# Reshaping a nanobody's grip on an integron cassette protein

The surface this binder covers is a mixed one. Parts of two helices supply acidic side chains, a histidine and several greasy residues, while nearby loops and strands add another histidine and an exposed tryptophan. The target is a putative integron gene cassette protein from an unclassified Hyphomicrobium, and the binder is a nanobody. The structures and binding outcomes described here are all computed by a prediction model; none is measured.

Target sequence: MTNEPRHRRTGETLSEVIAQHPNELPYDAVALMHIVPTGRVNFGLTGDALTDYVRRSVRALLEAGAVPVTHIPGNGYEFTYETKYGSTIDEITEGVVKEWLTLPDDPLVLAGEGAWFARPDPKFPKYVKLD

Starting binder sequence: QVQLVESGGGSVQAGGSLRLSCAASGVITRSSVMGWFRQAPGKQREFVAAILVRQDIPYYADSVKGRFTITRDNAKNTMYLQMDSLKPEDTAVYYCNAETVYGPRDYDEYWGQGTQVTVSS

The predicted pose of the binder on its target:
Amino acid sequence: MTNEPRHRRTGETLSEVIAQHPNELPYDAVALMHIVPTGRVNFGLTGDALTDYVRRSVRALLEAGAVPVTHIPGNGYEFTYETKYGSTIDEITEGVVKEWLTLPDDPLVLAGEGAWFARPDPKFPKYVKLD
Amino acid sequence: QVQLVESGGGSVQAGGSLRLSCAASGVITRSSVMGWFRQAPGKQREFVAAILVRQDIPYYADSVKGRFTITRDNAKNTMYLQMDSLKPEDTAVYYCNAETVYGPRDYDEYWGQGTQVTVSS
């Protein structure tokens, strides 16, 4: 039995929350704006503990088949694949974390500047549409 | 298309309370950030509070922390700002804001028309 931090509202453990991030992928993209505030506010994480939680969360999404995405210029509803982080799970995870650590601690900055992850959809190979 | 309608403004004495509402029509997505800004006469519009729709995590300007509470009722598609311990410095037009973020640098932004809050000594 571990003494993991628990979510201040739901009582879920940190490991349970990390394992649940991929459950959103059938419905919505998952971004650092969803991941980082949860760790910082709902679990009280800072410093290396917050960074470890973010790494584990990104890895969980990638292991579940998500890929980094960016938008199609001039269309606010569609994504395409983001390749700047590399191609392996390790490369993408470290690239995402390195980028995030340069950003102000502001959820709107995370939304605009941080990574977004979505499941590839064979029906929309160039585009992922948010619900 | 999202339309935002504020209500609940008015006049109160210092130390009093008001509750603002922001009813949204149209789709507020799970990646939306909703919030309140205010503008006093002769001043620039300033951030008051925001809420992350998906996680239900509130954020506050330092000047209102501990006095104001932002909440959201998903079923009514309505956001609230409970304002307690009001001060004359809180006098302003309060604006509801919604930002639906779809990706890096890609969002739709919506504003209400504003509701006046006046706090007298």

Residues are numbered sequentially along each chain, not by an antibody scheme. In the starting model, the binder's first loop (CDR1) places Arg30 by the target's Glu24 and Asp28, and Val33 against Leu108. The second (CDR2) places Arg54 near Glu24 and His34, and Ile57 against Pro37 and Val41. The third (CDR3) places Val101 and Pro104 on Trp116, and Asp106 on His71.

## 1. V101F

**Problem:** With respect to the target, is the V101F variant predicted to bind more tightly than the starting design?

**Solution:** No; predicted binding is far weaker, and the starting design stays the best design so far. Val101, in CDR3, rests on the target's Trp116. With phenylalanine there, the model finds no dependable placement, so new contacts cannot be read. Perhaps the larger ring has no room in this setting.

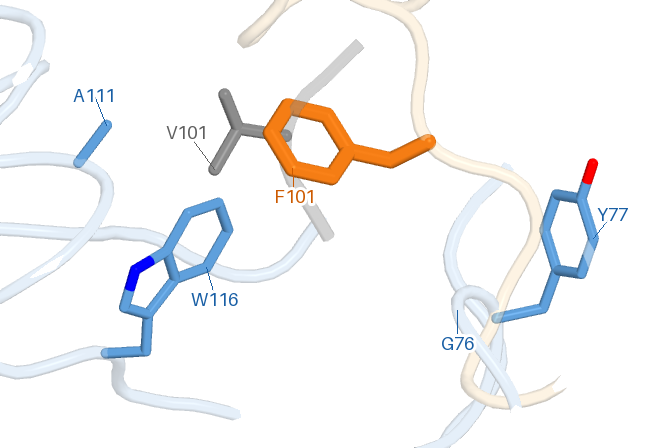
V101F with the target's Gly76, Tyr77, Ala111 and Trp116, laid onto the earlier design's pose: old side chain gray, new one orange, target residues blue. These views use one predicted model apiece and draw its polar contacts as dashes; the text counts only contacts that most of the models share.

## 2. T100Q

**Problem:** Does T100Q, next door in CDR3, reduce how well the binder is predicted to hold the target?

**Solution:** No, the predicted hold becomes firmer, and T100Q is carried forward. Neither Thr100 nor Gln100 makes a steady contact with the target. The mutation swaps a small polar side chain for a longer one, but the contacts do not explain the gain.

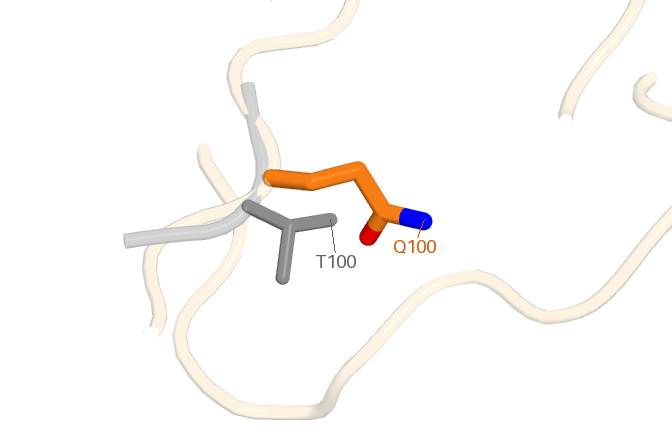
Close-up of T100Q, with no target residue close enough to be drawn.

## 3. V101F, with Gln100 in place

**Problem:** Is V101F bad news for predicted binding when it is made beside Gln100?

**Solution:** Yes, it is very bad news, and the best design so far keeps Val101. Valine's contact with Trp116 is again replaced by a phenylalanine that the model cannot place with confidence. The change at position 100 does not make the bulkier ring acceptable, which is consistent with a lack of space.

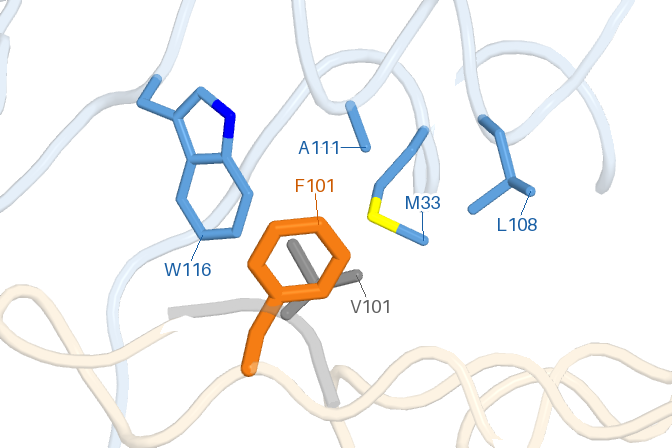
V101F laid onto the earlier design's pose, with the target's Met33, Leu108, Ala111 and Trp116.

## 4. R54P, I57V and D106E

**Problem:** Do R54P and I57V in CDR2, together with D106E in CDR3, push predicted affinity up or down?

**Solution:** Down, and by a large margin; none of the three is kept. Arg54 pairs with the target's Asp28, bonds to the backbone of Ala29 and lies on His34. Ile57 fills a greasy patch of Pro37, Val41 and Asn42, while Asp106 bonds to His71. The variant has no reliable pose. Proline cannot replace arginine's charge, which may contribute, but the three effects cannot be separated.

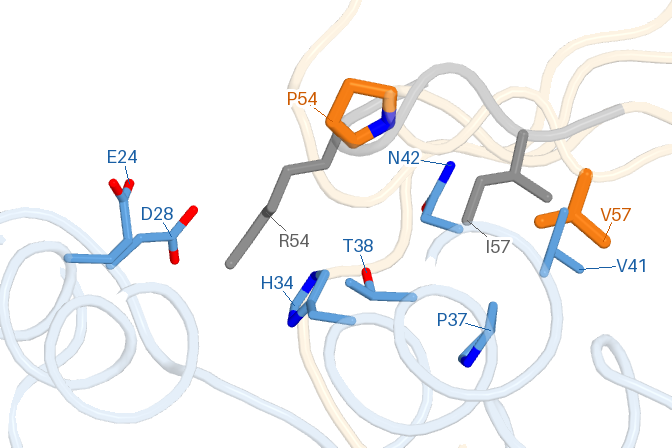
Close-up of I57V and R54P with the target's Glu24, Asp28, His34, Pro37, Thr38, Val41 and Asn42.

## 5. V33I, V101F and R105K

**Problem:** Is the combination of V33I in CDR1 with V101F and R105K in CDR3 likely to make the binder stickier toward the target?

**Solution:** Yes, it is predicted to be stickier, and all three mutations are carried forward. Ile33 touches Met33 and Pro107 as well as Leu108, where Val33 touches only Leu108. Phe101 reaches Leu108 and Ala111 while keeping Trp116. Lys105 forms a salt bridge with Glu113, where Arg105 makes only slight contact with the target. Added greasy contact and paired charges plausibly help, though no single mutation can take the credit.

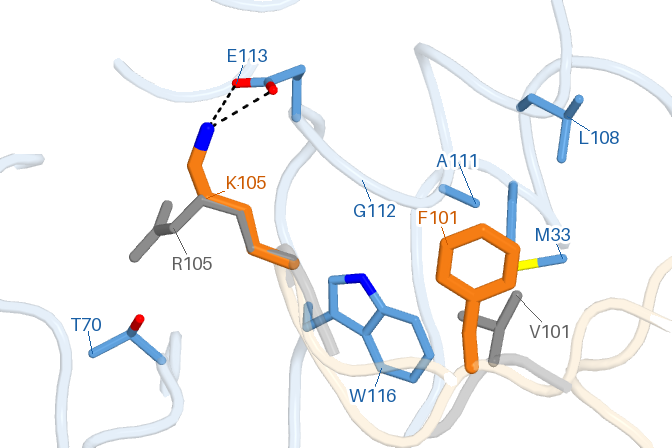
Close-up of V101F and R105K with the target's Met33, Thr70, Leu108, Ala111, Gly112, Glu113 and Trp116.

## 6. T29S, P58T and D106S

**Problem:** Good or bad for predicted binding: T29S in CDR1, P58T in CDR2 and D106S in CDR3?

**Solution:** Neither good nor bad; the prediction is about level, and the best design so far is unchanged. Positions 29 and 58 have no steady target contact before or after. Asp106 bonds to His71 and lies against it; Ser106 still lies against His71 but bonds to the backbone of Gly76 instead. One polar contact may roughly make up for the other.

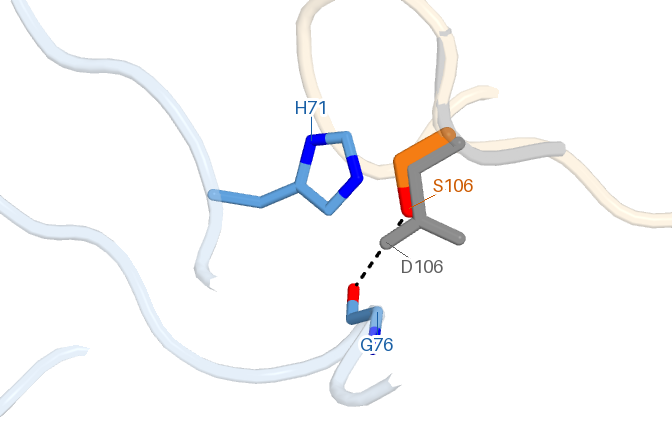
Close-up of D106S with the target's His71 and Gly76.

## 7. E99R

**Problem:** With respect to the target, is the E99R variant predicted to bind more tightly than the best design so far?

**Solution:** No, predicted binding is essentially unchanged, and Glu99 stays for now. This CDR3 position sits against Leu108 with either side chain. Although the charge is reversed, the contact at this position is the same, which may be why little changes.

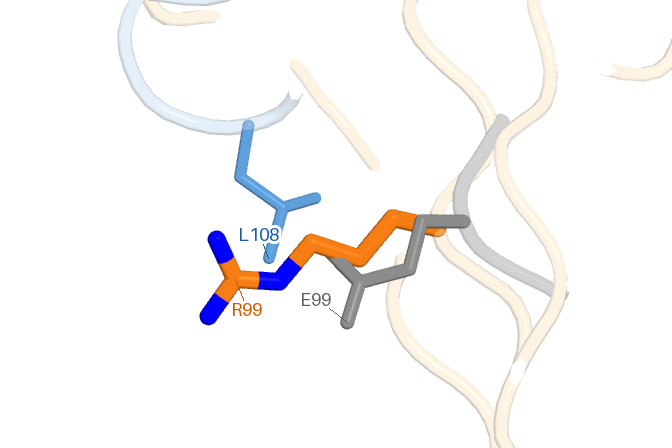
Close-up of E99R with the target's Leu108.

## 8. S31N, R54K and G103S

**Problem:** Do S31N in CDR1, R54K in CDR2 and G103S in CDR3 reduce the predicted hold on the target?

**Solution:** Yes, the predicted hold is greatly reduced, and none is adopted. Ser31 bonds to His34 and touches Trp116. Arg54 pairs with Asp28 and also reaches Glu24, Ala29 and His34. Gly103 only grazes Phe79, Ala111 and Trp116. The variant has no trustworthy pose. Lysine keeps arginine's positive charge, so charge alone does not account for the loss, and the culprit remains unidentified.

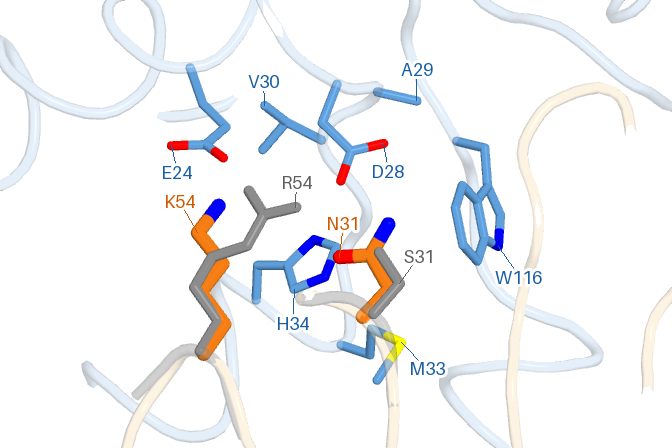
R54K and S31N laid onto the earlier design's pose, with the target's Glu24, Asp28, Ala29, Val30, Met33, His34 and Trp116.

## 9. I33L, R54N and I57L

**Problem:** Are I33L in CDR1 and the CDR2 pair R54N and I57L bad news for predicted binding?

**Solution:** No, they are good news, and all three are carried forward. Leu33 keeps Leu108 but gives up Met33 and Pro107. Asn54 keeps only His34, losing the salt bridge to Asp28. Leu57 stays on Pro37 and Val41. Meanwhile, the binder's Arg30 gains contact with Glu24 and bonds to His34 and the backbone of Ala29. One inference is that a shorter residue 54 leaves this acidic patch to Arg30.

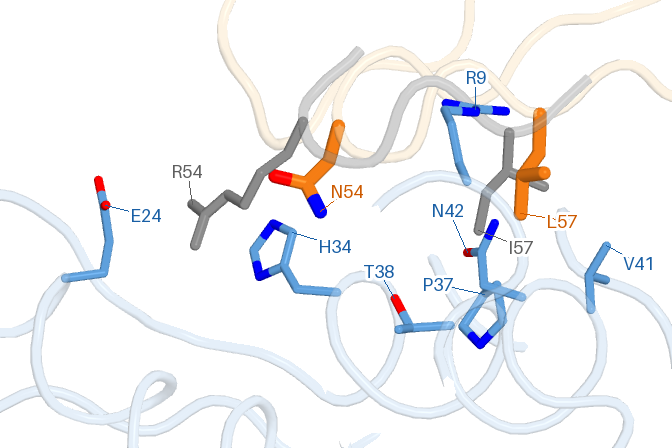
Close-up of I57L and R54N with the target's Arg9, Glu24, His34, Pro37, Thr38, Val41 and Asn42.

## 10. T29S, L33I and N54R

**Problem:** Do T29S and L33I in CDR1, with N54R in CDR2, push predicted affinity up or down?

**Solution:** Sharply down, so Thr29, Leu33 and Asn54 remain. Position 29 still has no steady contact, and Ile33 adds Met33 to Leu108. Arg54 regains salt bridges with Glu24 and Asp28, but Arg30 loses its contact with Glu24 and its bonds to Ala29 and His34. The two arginines may compete for one patch. Still, the new contacts look richer on paper and do not explain so large a fall.

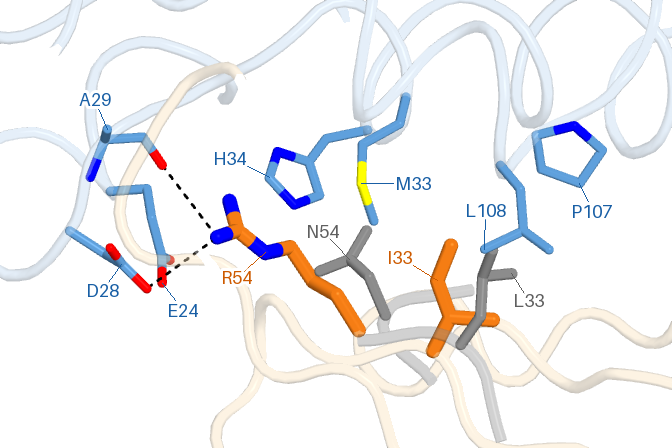
Close-up of N54R and L33I with the target's Glu24, Asp28, Ala29, Met33, His34, Pro107 and Leu108.

## 11. D56N, L57I and E99R

**Problem:** Is the trio of D56N and L57I in CDR2 and E99R in CDR3 likely to make the binder stickier?

**Solution:** Yes, predicted binding is stronger, and all three are carried forward. Asn56 loses the backbone bond that Asp56 makes to Arg9, while Ile57 keeps leucine's contacts with Pro37 and Val41. Arg99 bonds to the backbone of Leu108, where Glu99 has no steady contact in this background. That new polar bond may help, but the gain belongs to the trio.

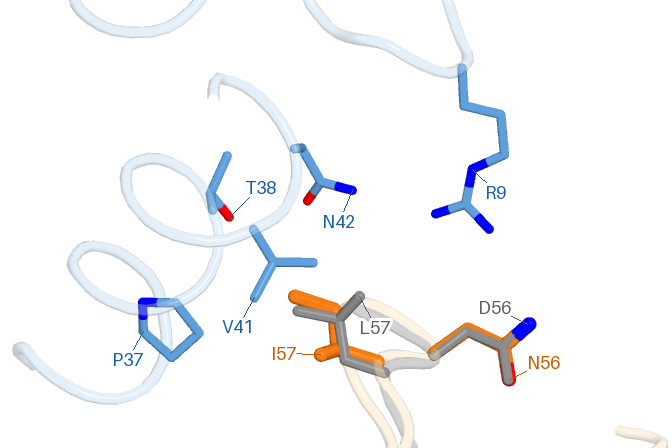
Close-up of L57I and D56N with the target's Arg9, Pro37, Thr38, Val41 and Asn42.

## 12. I57V

**Problem:** Good or bad for predicted binding: I57V in CDR2?

**Solution:** Bad, and markedly so; Ile57 stays. Both side chains rest on Pro37 and Val41, so the listed contacts do not explain the drop. Valine is slightly smaller, and a looser fit is possible, but that is only an inference.

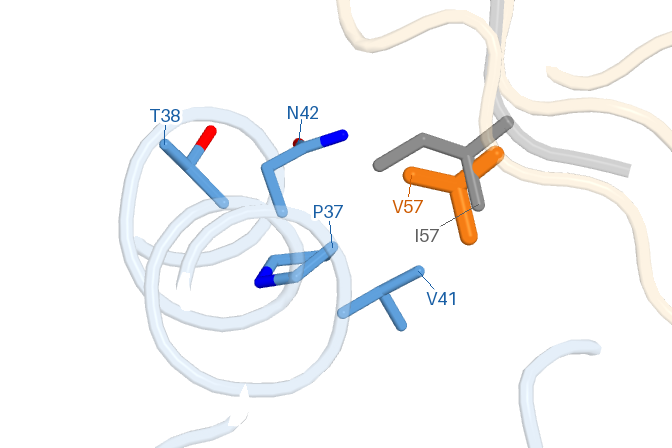
Close-up of I57V with the target's Pro37, Thr38, Val41 and Asn42.

## 13. G103T

**Problem:** With respect to the target, is the G103T variant predicted to bind more tightly than the best design so far?

**Solution:** No, predicted binding is weaker, and Gly103 is kept. This CDR3 glycine just grazes His71, Gly112 and Trp116. Thr103 makes fuller contact with Thr70, His71 and Phe79, yet the prediction worsens. The added bulk may crowd the loop.

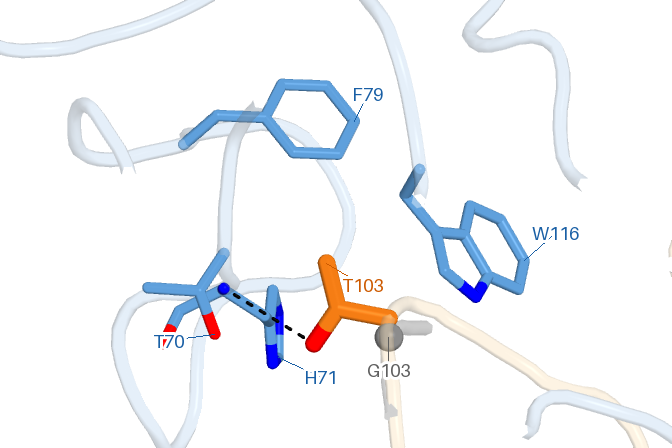
Close-up of G103T with the target's Thr70, His71, Phe79 and Trp116.

## 14. N54V, Y59I and G103V

**Problem:** Do N54V and Y59I in CDR2, with G103V in CDR3, reduce the predicted hold on the target?

**Solution:** Yes, severely, and none is kept. Val54 loses asparagine's contact with His34, Ile59 stays on Pro107 as tyrosine does, and Val103 lies on His71 and Phe79. Elsewhere, Arg30 loses its bond to the backbone of Ala29, and Tyr102 trades His71 for Tyr77. Extra bulk at 103 is again a possible cause, but the mutations cannot be judged separately.

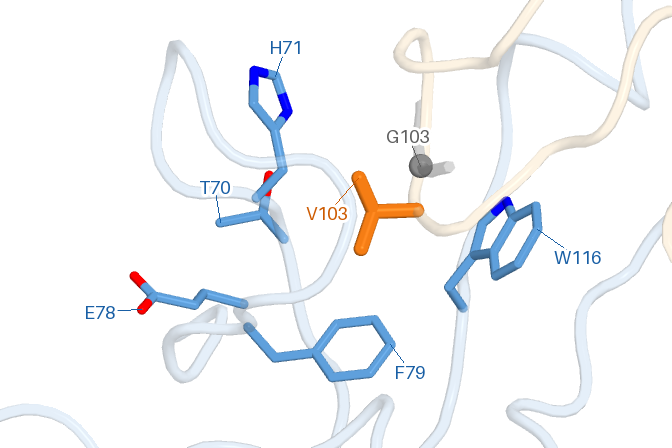
Close-up of G103V with the target's Thr70, His71, Glu78, Phe79 and Trp116.

## 15. S31P

**Problem:** Is S31P in CDR1 bad news for predicted binding?

**Solution:** Yes, it is very bad news, and Ser31 stays. Serine bonds to His34; proline instead touches Asp28 and Trp116, and the whole binder shifts on the target. Arg30 leaves Glu24 and Ala29 and pairs with Glu78. Proline's side chain cannot form serine's hydrogen bond, which probably contributes.

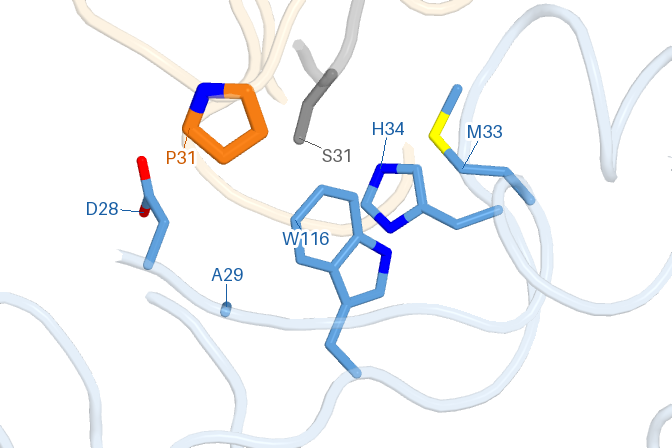
Close-up of S31P with the target's Asp28, Ala29, Met33, His34 and Trp116.

## 16. R30M, S31D and Y102E

**Problem:** Do R30M and S31D in CDR1, with Y102E in CDR3, push predicted affinity up or down?

**Solution:** Down, by a wide margin, and none is adopted. Arg30 pairs with Glu24 and bonds to the backbone of Ala29; Met30 scarcely meets Glu24. Asp31 keeps the bond to His34 but brings a negative charge close to the target's Asp28. Glu102 gives up tyrosine's contact with His71. Lost and clashing charges plausibly hurt, though the shares are unknown.

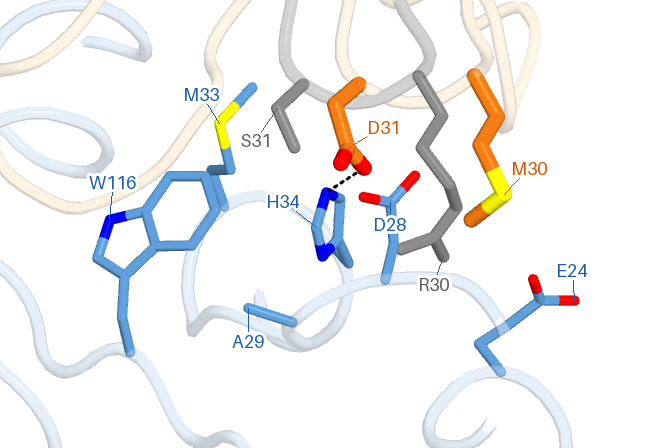
Close-up of R30M and S31D with the target's Glu24, Asp28, Ala29, Met33, His34 and Trp116.

## The best design overall

The variant formed by D56N, L57I and E99R remains the best. Compared with the start, it carries V33L, R54N, D56N, E99R, T100Q, V101F and R105K, and its predicted binding is far better.

Final binder sequence: QVQLVESGGGSVQAGGSLRLSCAASGVITRSSLMGWFRQAPGKQREFVAAILVNQNIPYYADSVKGRFTITRDNAKNTMYLQMDSLKPEDTAVYYCNARQFYGPKDYDEYWGQGTQVTVSS

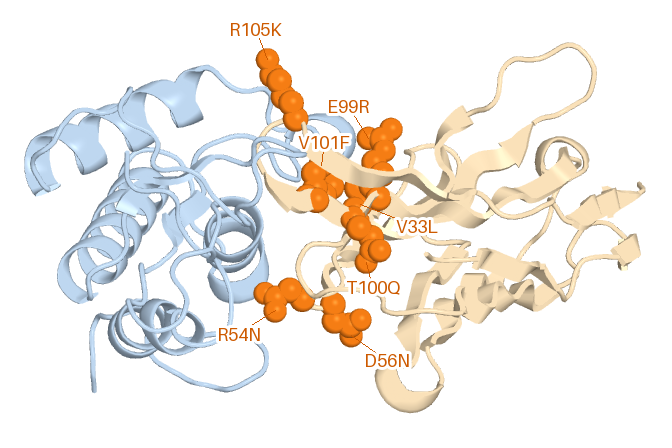
The whole final complex, with the target pale blue, the binder pale orange and the side chains that differ from the start shown as orange spheres.

## What this target wants from a binder

The predictions favor a positive charge at Arg30, facing Glu24, and a small hydroxyl side chain at Ser31, beside His34. Proline at 31 is clearly disfavored; asparagine and aspartate fail only in company. At 54, asparagine sits in the best design, while the arginine that suits earlier backgrounds accompanies a sharp loss when it returns with other mutations.

Greasy side chains suit positions 33 and 57, against Leu108 and the Pro37–Val41 patch. Isoleucine is the safest choice at 57: valine fails there alone, while leucine appears in one improving group. Phenylalanine at 101 can cover Trp116, but it fails alone and succeeds only alongside V33I and R105K, so its surroundings seem to matter. Lysine at 105 suits nearby Glu113, though it too is untested alone.

Gly103 is best left bare, since every larger residue tried there accompanies a loss. Position 106 looks more forgiving, as serine is tolerated within a neutral group. Above all, more contacts do not guarantee a better prediction.